The target is a TrmB N-terminal domain-containing transcription regulator from a marine sediment metagenome.

Target sequence: MIKITKIDKILELLTERELTSLEISTKLGIDKDILYPKLSRLDKENRTMRTNDKKPYKYIAITPKALLKQLYDIMDKKMKPISSLNEIEQKSLTKIEEMIE

Starting antibody Fv, numbered sequentially along each chain: VH: DVQLQESGPSLVKPSQTLSLTCSVTGDSIKDEAWSWIRKFPGNRLEYMGYVDQDGSTQYNPSLKSRISITRDTSKNQYYLDLNSVTTEDTATYYCANGPLRYWGQGTLVTVSA VL: DIVLTQSPATLSVTPGNSVSLSCRASQSISLMLHWYQQKSHESPRLLIKYSFYLESGIPSRFRGRGRGTRFRLSINSVETEDFGMYFCQQSYGYHLTFGGGTKLEIK

Co-folded model of the target and the binder:
């Protein structure tokens, strides 16, 4: 039987949509003090990324599904061209390009 | 769900302004971009431009001197005005959302004397 | 303008056979290439976003590939409902453009 870890549950949530640490804590019943080291590890391992520059910070999983939704929300729905992407948004596009190869 | 419907005249005389309305139902136009596209005889598609959530526009450079796209969020409608039309503007006109995922049925506009 | 060149202009195929349609961009457009189908008297239908990703409800016999300047749409085992026009479209810049189209017709 494969055990589903707290990390796996965090990634599953963040694949569906971007969330703040409070939202993750609330949805999973994980204390923030336990959650923050896990979020830090996921970021260091390039498994999640931050999607905004102002608190409260939001996070998203680096998966094809999540990144495609982010591309839709950033570039297509708002008609935002590549030249107007900020550093975080450009990082998101780069990661989806790497996953296609 | 989101539905788009074009309305306006089917016949316009040369030198007049072609004016079309897109009525959107199933969602608000307020927070998204909205596009106009046309298809000429011979199956050539041309992107005409969009109006975004701030009311700012981007137009096809070849149409920039003649085109205006505006919106009215209280009516959940957006509009195309194409000035000084010629017979070469005869086409089926489509409204669509910004990313061109949802399209109206299209309306044929003929420009003829 | 970013020019998209589709080839061939017309492709005749017997149902059950597979085909591949080409779209070439005049400059690199990354993954910002999308595919549409348009049948007679219908509006265009989105098939594939971002070169690779099949839109919801589109049959899995449709597949996209490519990045940069060269893109292809494949249809595995063509069915009779697949005949019609196919267009590529780019969203790399503010001005969206379409390819000239490929007509897929019965042989």
């Amino acid at each position: 039987m494969i055990k589903i870890t707290k990390i796996d549950k965090i990634l599953e949530l963040l694949t569906e949509r971007e969330l703040t640490s409070l939202e993750i804590s609330t949805k999973l019943g994980i204390d923030k003090d336990i959650l923050y080291p896990k979020l830090s590890r996921l970021d260091k391992e390039n498994r999640t990324m931050r999607t905004n520059d102002k608190k409260p910070y939001k996070y998203i999983a680096i998966t094809p599904k999540a990144l495609l939704k982010q591309l839709y929300d950033i570039m297509d729905k708002k008609m935002k061209p590549i030249s107007s992407l900020n550093e975080i948004e450009q990082k998101s596009l780069t990661k989806i390009e790497e996953m296609i190869e | 769900d989101v539905q788009l419907q074009e309305s306006g005249p089917s016949l316009v005389k040369p030198s007049q302004t072609l004016s079309l309305t897109c009525s959107v139902t199933g969602d608000s136009i307020k927070d998204e971009a909205w596009s106009w596209i046309r298809k000429f005889p011979g199956n050539r598609l041309e992107y005409m431009g969009y109006v975004d959530q701030d009311g700012s526009t981007q137009y096809n450079p070849s149409l920039k001197s003649r085109i205006s796209i505006t919106r009215d969020t209280s009516k959940n409608q957006y509009y195309l005005d194409l000035n000084s039309v010629t017979t070469e503007d005869t086409a089926t006109y489509y409204c669509a959302n910004g990313p061109l995922r949802y399209w109206g049925q299209g309306t044929l506009v003929t420009v003829s004397a | 303008d970013i020019v998209l060149t589709q080839s061939p202009a017309t492709l005749s195929v017997t149902p059950g056979n597979s085909v591949s349609l080409s779209c070439r961009a005049s400059q690199s457009i990354s993954l910002m290439l999308h595919w549409y189908q348009q049948k007679s008297h219908e509006s265009p239908r989105l098939l594939i976003k971002y070169s690779f990703y099949l839109e919801s409800g589109i049959p899995s016999r449709f597949r996209g590939r490519g990045r940069g300047t060269r893109f292809r749409l494949s249809i595995n085992s063509v069915e009779t409902e697949d005949f019609g026009m196919y267009f590529c479209q780019q969203s790399y810049g503010y001005h969206l453009t379409f390819g000239g189209g490929t007509k897929l017709e019965i042989k």

All structures and binding outcomes here are computed predictions, with no measured affinities behind them.

## Variant 1: VH G98→M

VH G98, in CDR-H3, only grazed target D76 and M79. With G98→M, predicted binding was weaker, and the model could not place the antibody with confidence. The site may lack room for a long side chain, or the loop may need glycine's flexibility.

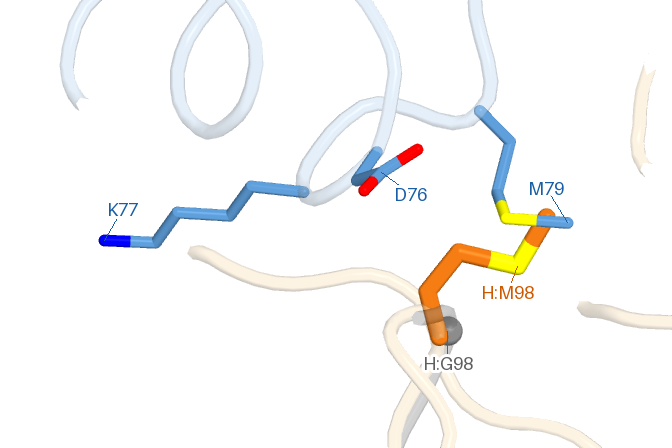
VH G98→M laid onto the parent's pose near target D76, K77 and M79, with the old side chain gray, the new one orange and target residues blue. Only one of the repeated predictions is pictured each time, with dashes for its possible hydrogen bonds; the text counts only contacts that most of the models share.

## Variant 2: VH R101→K + VL Y94→V

VH R101 in CDR-H3 rested against target Y72, and VL Y94 in CDR-L3 against target P81. The double substitution was predicted to bind worse. No reliable pose emerged, so contacts could not explain the loss.

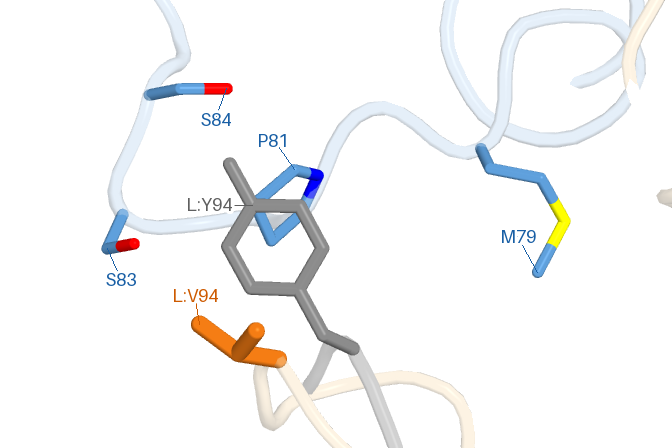
VL Y94→V near target M79, P81, S83 and S84.

## Variant 3: VH E32→Q

VH E32, in CDR-H1, formed a salt bridge with target K77. Removing its charge left predicted binding about the same. Glutamine still lay against the lysine, suggesting that the salt bridge added little. The parent was kept.

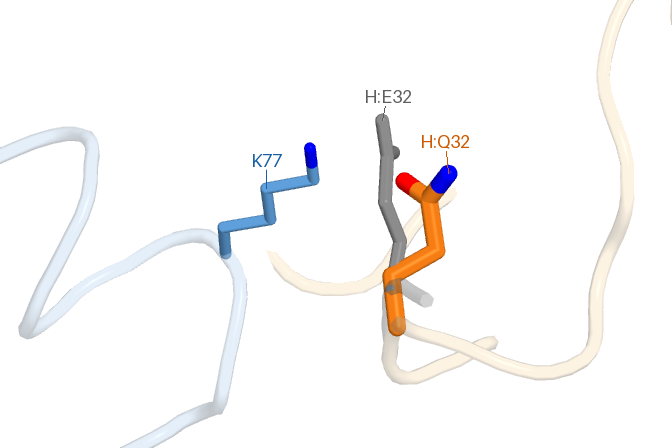
VH E32→Q beside target K77.

## Variant 4: VH A33→P + VL Y92→A

VH A33, in CDR-H1, touched target M79 and shared a backbone hydrogen bond with target K77. VL Y92, in CDR-L3, leaned on target I82. Predicted binding was far stronger, and this variant became the parent.

Proline has no backbone NH to donate, and VH P33 packed against K77 and M79 without the old bond. VH Q53 now bonded to the K77 backbone, while contacts with target K78, and that of VH R101 with target Y72, fell away. VL A92 stayed against I82 and gained a backbone-to-backbone hydrogen bond with it. Proline may have stiffened its loop and alanine allowed a closer approach, but neither was tested alone.

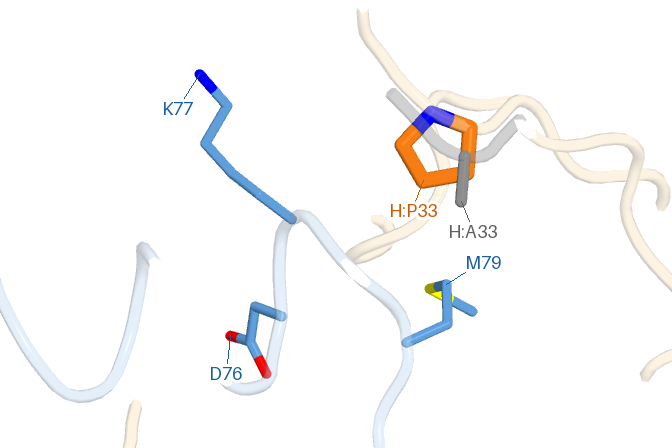
VH A33→P with target D76, K77 and M79.

## Variant 5: VH R101→D

VH R101 now only brushed target Y72. The charge-reversed variant was predicted to bind better and became the parent. Aspartate both packed against Y72 and hydrogen-bonded to it, probably because its short side chain put an acceptor within reach of the tyrosine hydroxyl.

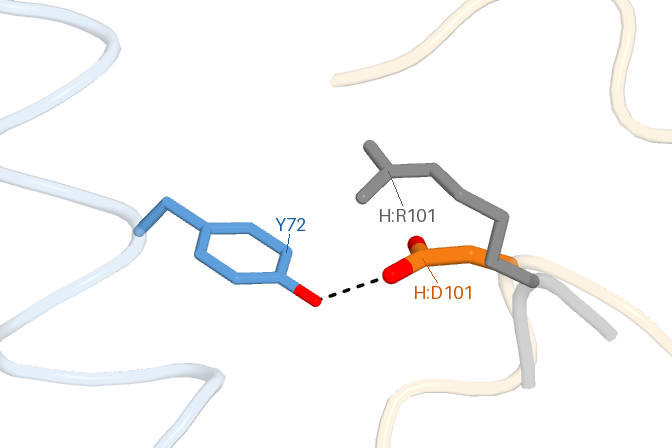
VH R101→D beside target Y72.

## Variant 6: VH P33→D + VH D101→L

VH P33 sat against target K77 and M79, and VH D101 held the bond to target Y72. Replacing both weakened predicted binding.

VH D33 bonded to the backbones of K77 and M79, and VH D27 and E32 formed salt bridges with K77. VH L101 touched Y72 and target D76 but could not hydrogen-bond through its side chain, and VL M32 lost target L71 and M75. The new polar contacts apparently did not make up for the losses along the target helix.

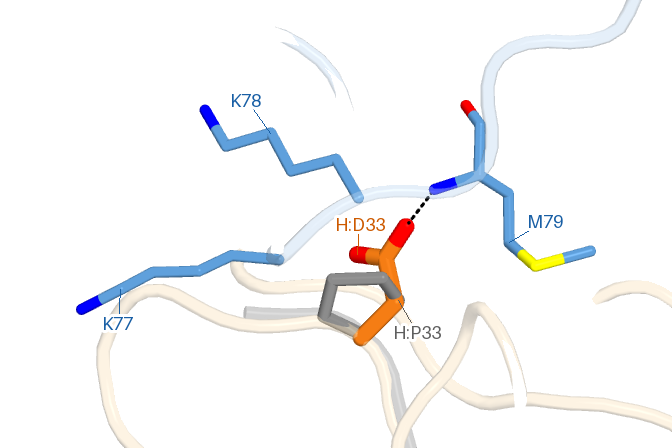
VH P33→D near target K77, K78 and M79, with the old binder laid onto the new pose.

## Variant 7: VH G98→S + VL S30→T

VH G98 was in marginal contact with target M79, while VL S30, in CDR-L1, hydrogen-bonded to target E97. Although both changes were small, the variant was predicted to bind far worse.

VH S98 bonded to the target K77 backbone, and VL T30 traded E97 for packing against target I82 and L93. The VH D101 bond to target Y72 vanished, as did the salt bridge from VL K49 to target D76. Either substitution could have shifted the fit, though a need for glycine at VH 98 would also explain variant 1.

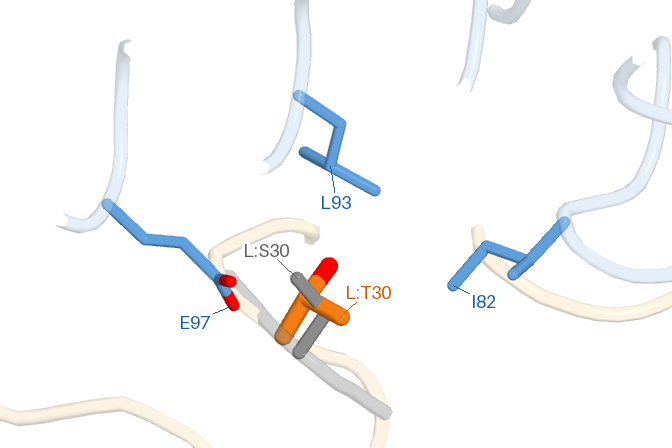
VL S30→T with target I82, L93 and E97.

## Variant 8: VL A92→L + VL G93→V

VL A92 had its backbone bond to target I82, and neighboring VL G93 skimmed target P81. Predicted binding dropped. Leucine still touched I82 but lost the bond, valine found no steady partner, and VL Y94 left P81. The added bulk may have eased CDR-L3 away from the target.

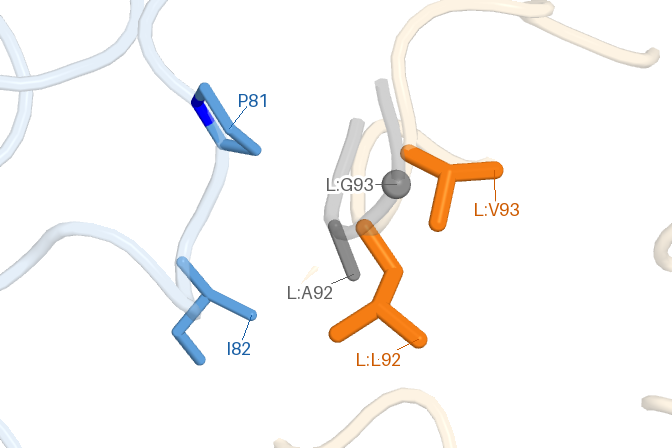
VL A92→L + G93→V near target P81 and I82.

## Variant 9: VH S35→T + VL Y50→I

VH S35 lay at the fringe of target M79. VL Y50, in CDR-L2, packed against target L68, L71 and D76 and hydrogen-bonded to D76 and the target Y72 backbone. This pair made predicted binding much weaker.

Threonine remained peripheral, while isoleucine kept only L68, and the VL K49 salt bridge to D76 broke. Losing tyrosine's ring and hydroxyl is the likelier cause, although it was not isolated.

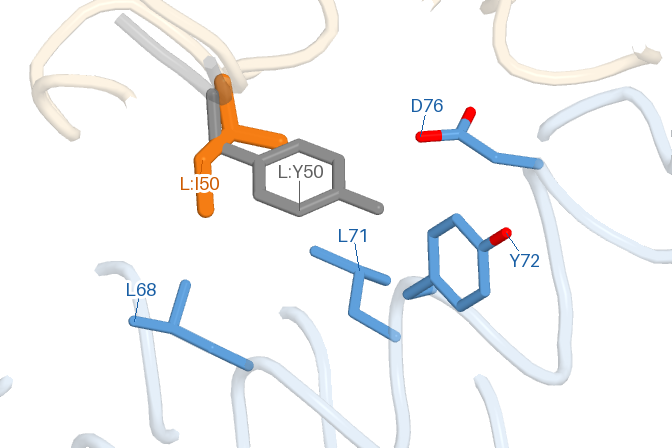
VL Y50→I with target L68, L71, Y72 and D76.

## Variant 10: VL A92→M + VL Y94→L

VL A92 packed against and bonded to target I82, while VL Y94 touched target P81 and hydrogen-bonded to target S83. The variant was predicted to bind worse. Methionine preserved the I82 backbone bond, and leucine kept P81 but not S83. The missing hydroxyl or extra bulk at VL 92 could have been responsible.

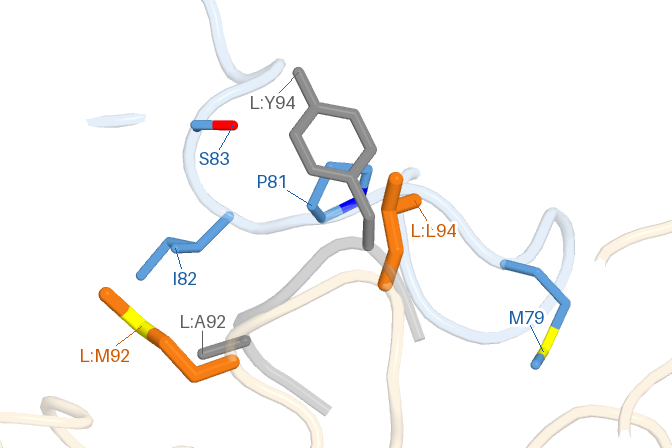
VL A92→M + Y94→L near target M79, P81, I82 and S83.

## Variant 11: VH P99→Q + VL F52→I

VH P99, in CDR-H3, nestled against target Y72 and D76, and VL F52, in CDR-L2, against target I100. Predicted binding fell sharply.

Isoleucine retained I100. Glutamine kept proline's partners, reached target K77 and bonded to the D76 backbone, yet VH D101 lost its bond to Y72. Proline may have been holding CDR-H3 in the shape that bond needed.

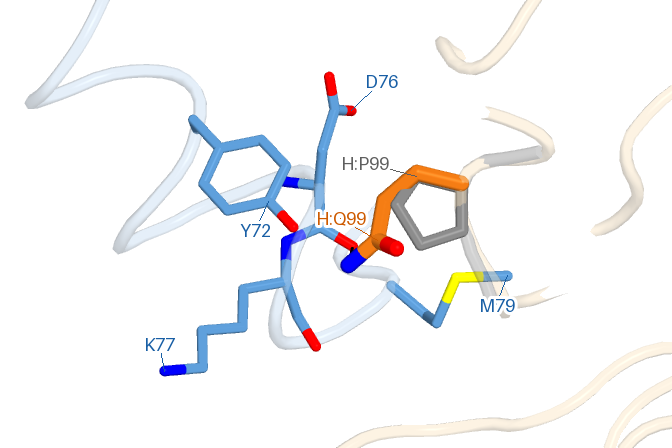
VH P99→Q with target Y72, D76, K77 and M79.

## Variant 12: VL A92→S

VL A92 met target I82 through packing and a backbone bond. With serine, predicted binding was essentially unchanged, and the parent stayed. Both interactions survived, as might be expected when a residue of similar size takes over a largely backbone role.

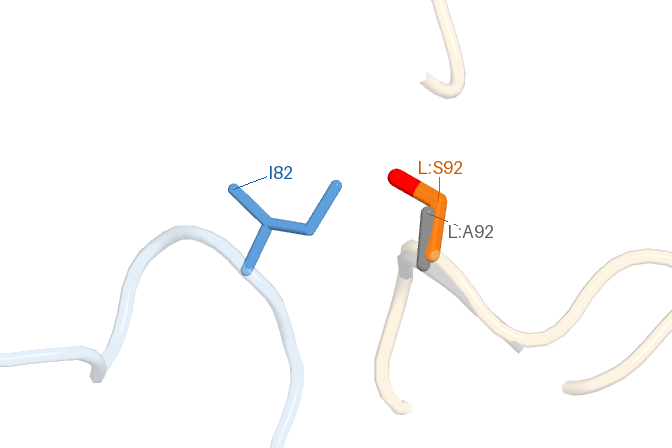
VL A92→S beside target I82.

## Variant 13: VL L31→I + VL F52→I

VL L31, in CDR-L1, lay against target I96, E97 and I100, with VL F52 also on I100. The two isoleucines gave stronger predicted binding, making this the new parent.

VL I31 kept those contacts and added target L93, while VL I52 stayed on I100. Their branched shapes may fit this mostly hydrophobic patch more snugly, though the credit cannot be divided. F52→I also appeared in variant 11, which points toward VH P99→Q as the problem there.

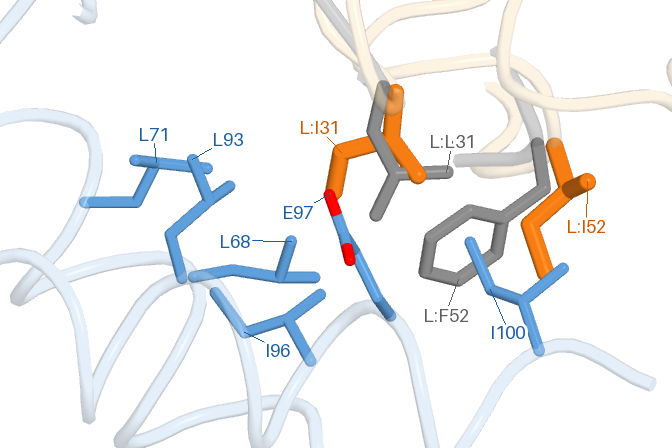
VL L31→I + F52→I with target L68, L71, L93, I96, E97 and I100.

## Variant 14: VL G93→D + VL L96→H

These CDR-L3 residues made only glancing contacts, VL G93 with target P81 and VL L96 with target M79. The variant was predicted to bind worse. Both replacements stayed marginal, so their contacts explained little. VH D101 did end up near target D76, where like charges may have repelled.

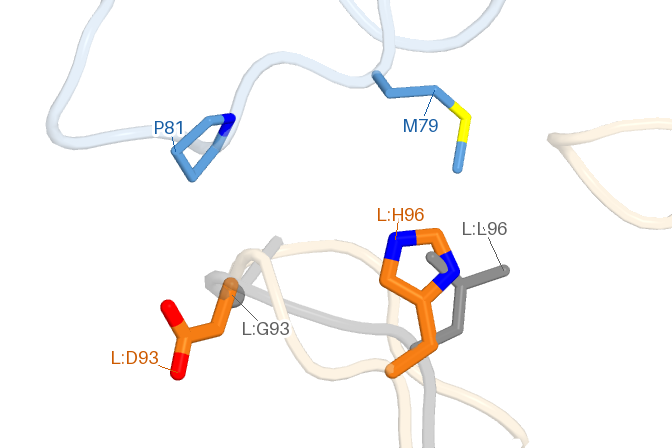
VL G93→D + L96→H near target M79 and P81.

## Variant 15: VH P99→N + VL S91→N

VH P99 packed against target Y72 and D76, while VL S91, in CDR-L3, lightly touched target M75, D76 and K80. Predicted binding was far weaker.

VH N99 kept only D76, VL N91 made no firm contact, and VL I31 lost target E97. As in variant 11, the VH D101 bond to Y72 went with the proline, supporting a role in shaping the loop, though both variants carried a second substitution.

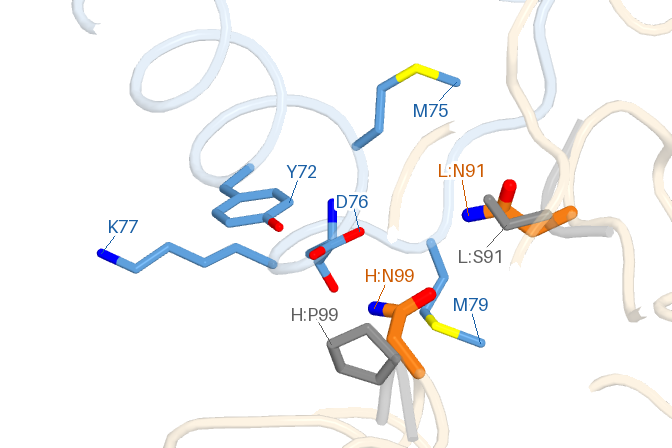
VH P99→N + VL S91→N with target Y72, M75, D76, K77 and M79.

## Variant 16: VL Y53→S

VL Y53, in CDR-L2, covered target L68. Shrinking it to serine made no clear difference to predicted binding, and the parent was retained. Serine hardly reached L68 and VL I31 slipped off target E97, so neither contact seemed essential.

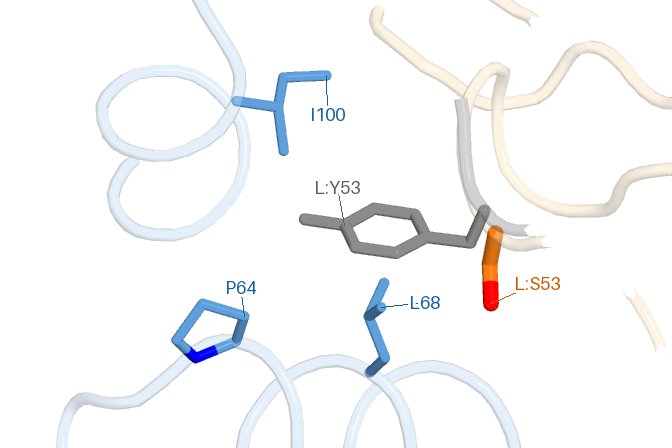
VL Y53→S near target P64, L68 and I100.

## The final design

The best design was variant 13, carrying VH A33→P + R101→D and VL L31→I + F52→I + Y92→A. It was predicted to bind far better than the starting antibody, with moderate confidence in the modelled interface.

Final sequences: VH: DVQLQESGPSLVKPSQTLSLTCSVTGDSIKDEPWSWIRKFPGNRLEYMGYVDQDGSTQYNPSLKSRISITRDTSKNQYYLDLNSVTTEDTATYYCANGPLDYWGQGTLVTVSA VL: DIVLTQSPATLSVTPGNSVSLSCRASQSISIMLHWYQQKSHESPRLLIKYSIYLESGIPSRFRGRGRGTRFRLSINSVETEDFGMYFCQQSAGYHLTFGGGTKLEIK

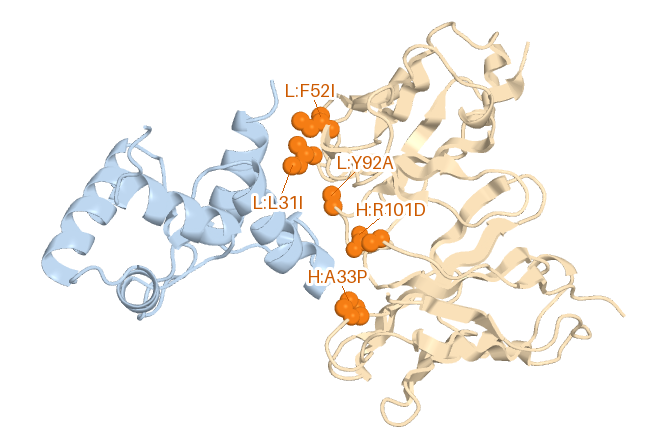
The whole final complex, with the target pale blue, the binder pale orange and side chains that differ from the start as orange spheres.

## What this target wants from a binder

Along the target helix from L68 to K77, the predictions favor packing combined with well-placed polar groups. That means tyrosine at VL 50 against L68, L71 and D76, lysine at VL 49 paired with D76, and aspartate at VH 101 bonded to Y72. Every variant with a large predicted loss gave up the D76 salt bridge, the VH D101 bond or both. Glycine at VH 98 and proline at VH 99 appear to support this arrangement.

At the target loop that follows, they favor compact residues: proline at VH 33 against K77 and M79, and alanine or serine at VL 92 for the backbone bond to I82. On target L93, I96 and I100, they favor branched hydrophobic side chains at VL 31 and 52, with serine at VL 30 bonding to target E97.

The charge at VH 32 and the ring at VL 53 look dispensable. The predictions argue against enlarging VH 98, crowding VL 91 to 93, dropping the tyrosine at VL 94, or adding polar contacts around target K77 at the expense of those with Y72 and D76. Much of this rests on paired substitutions, so the role of any single residue remains an inference.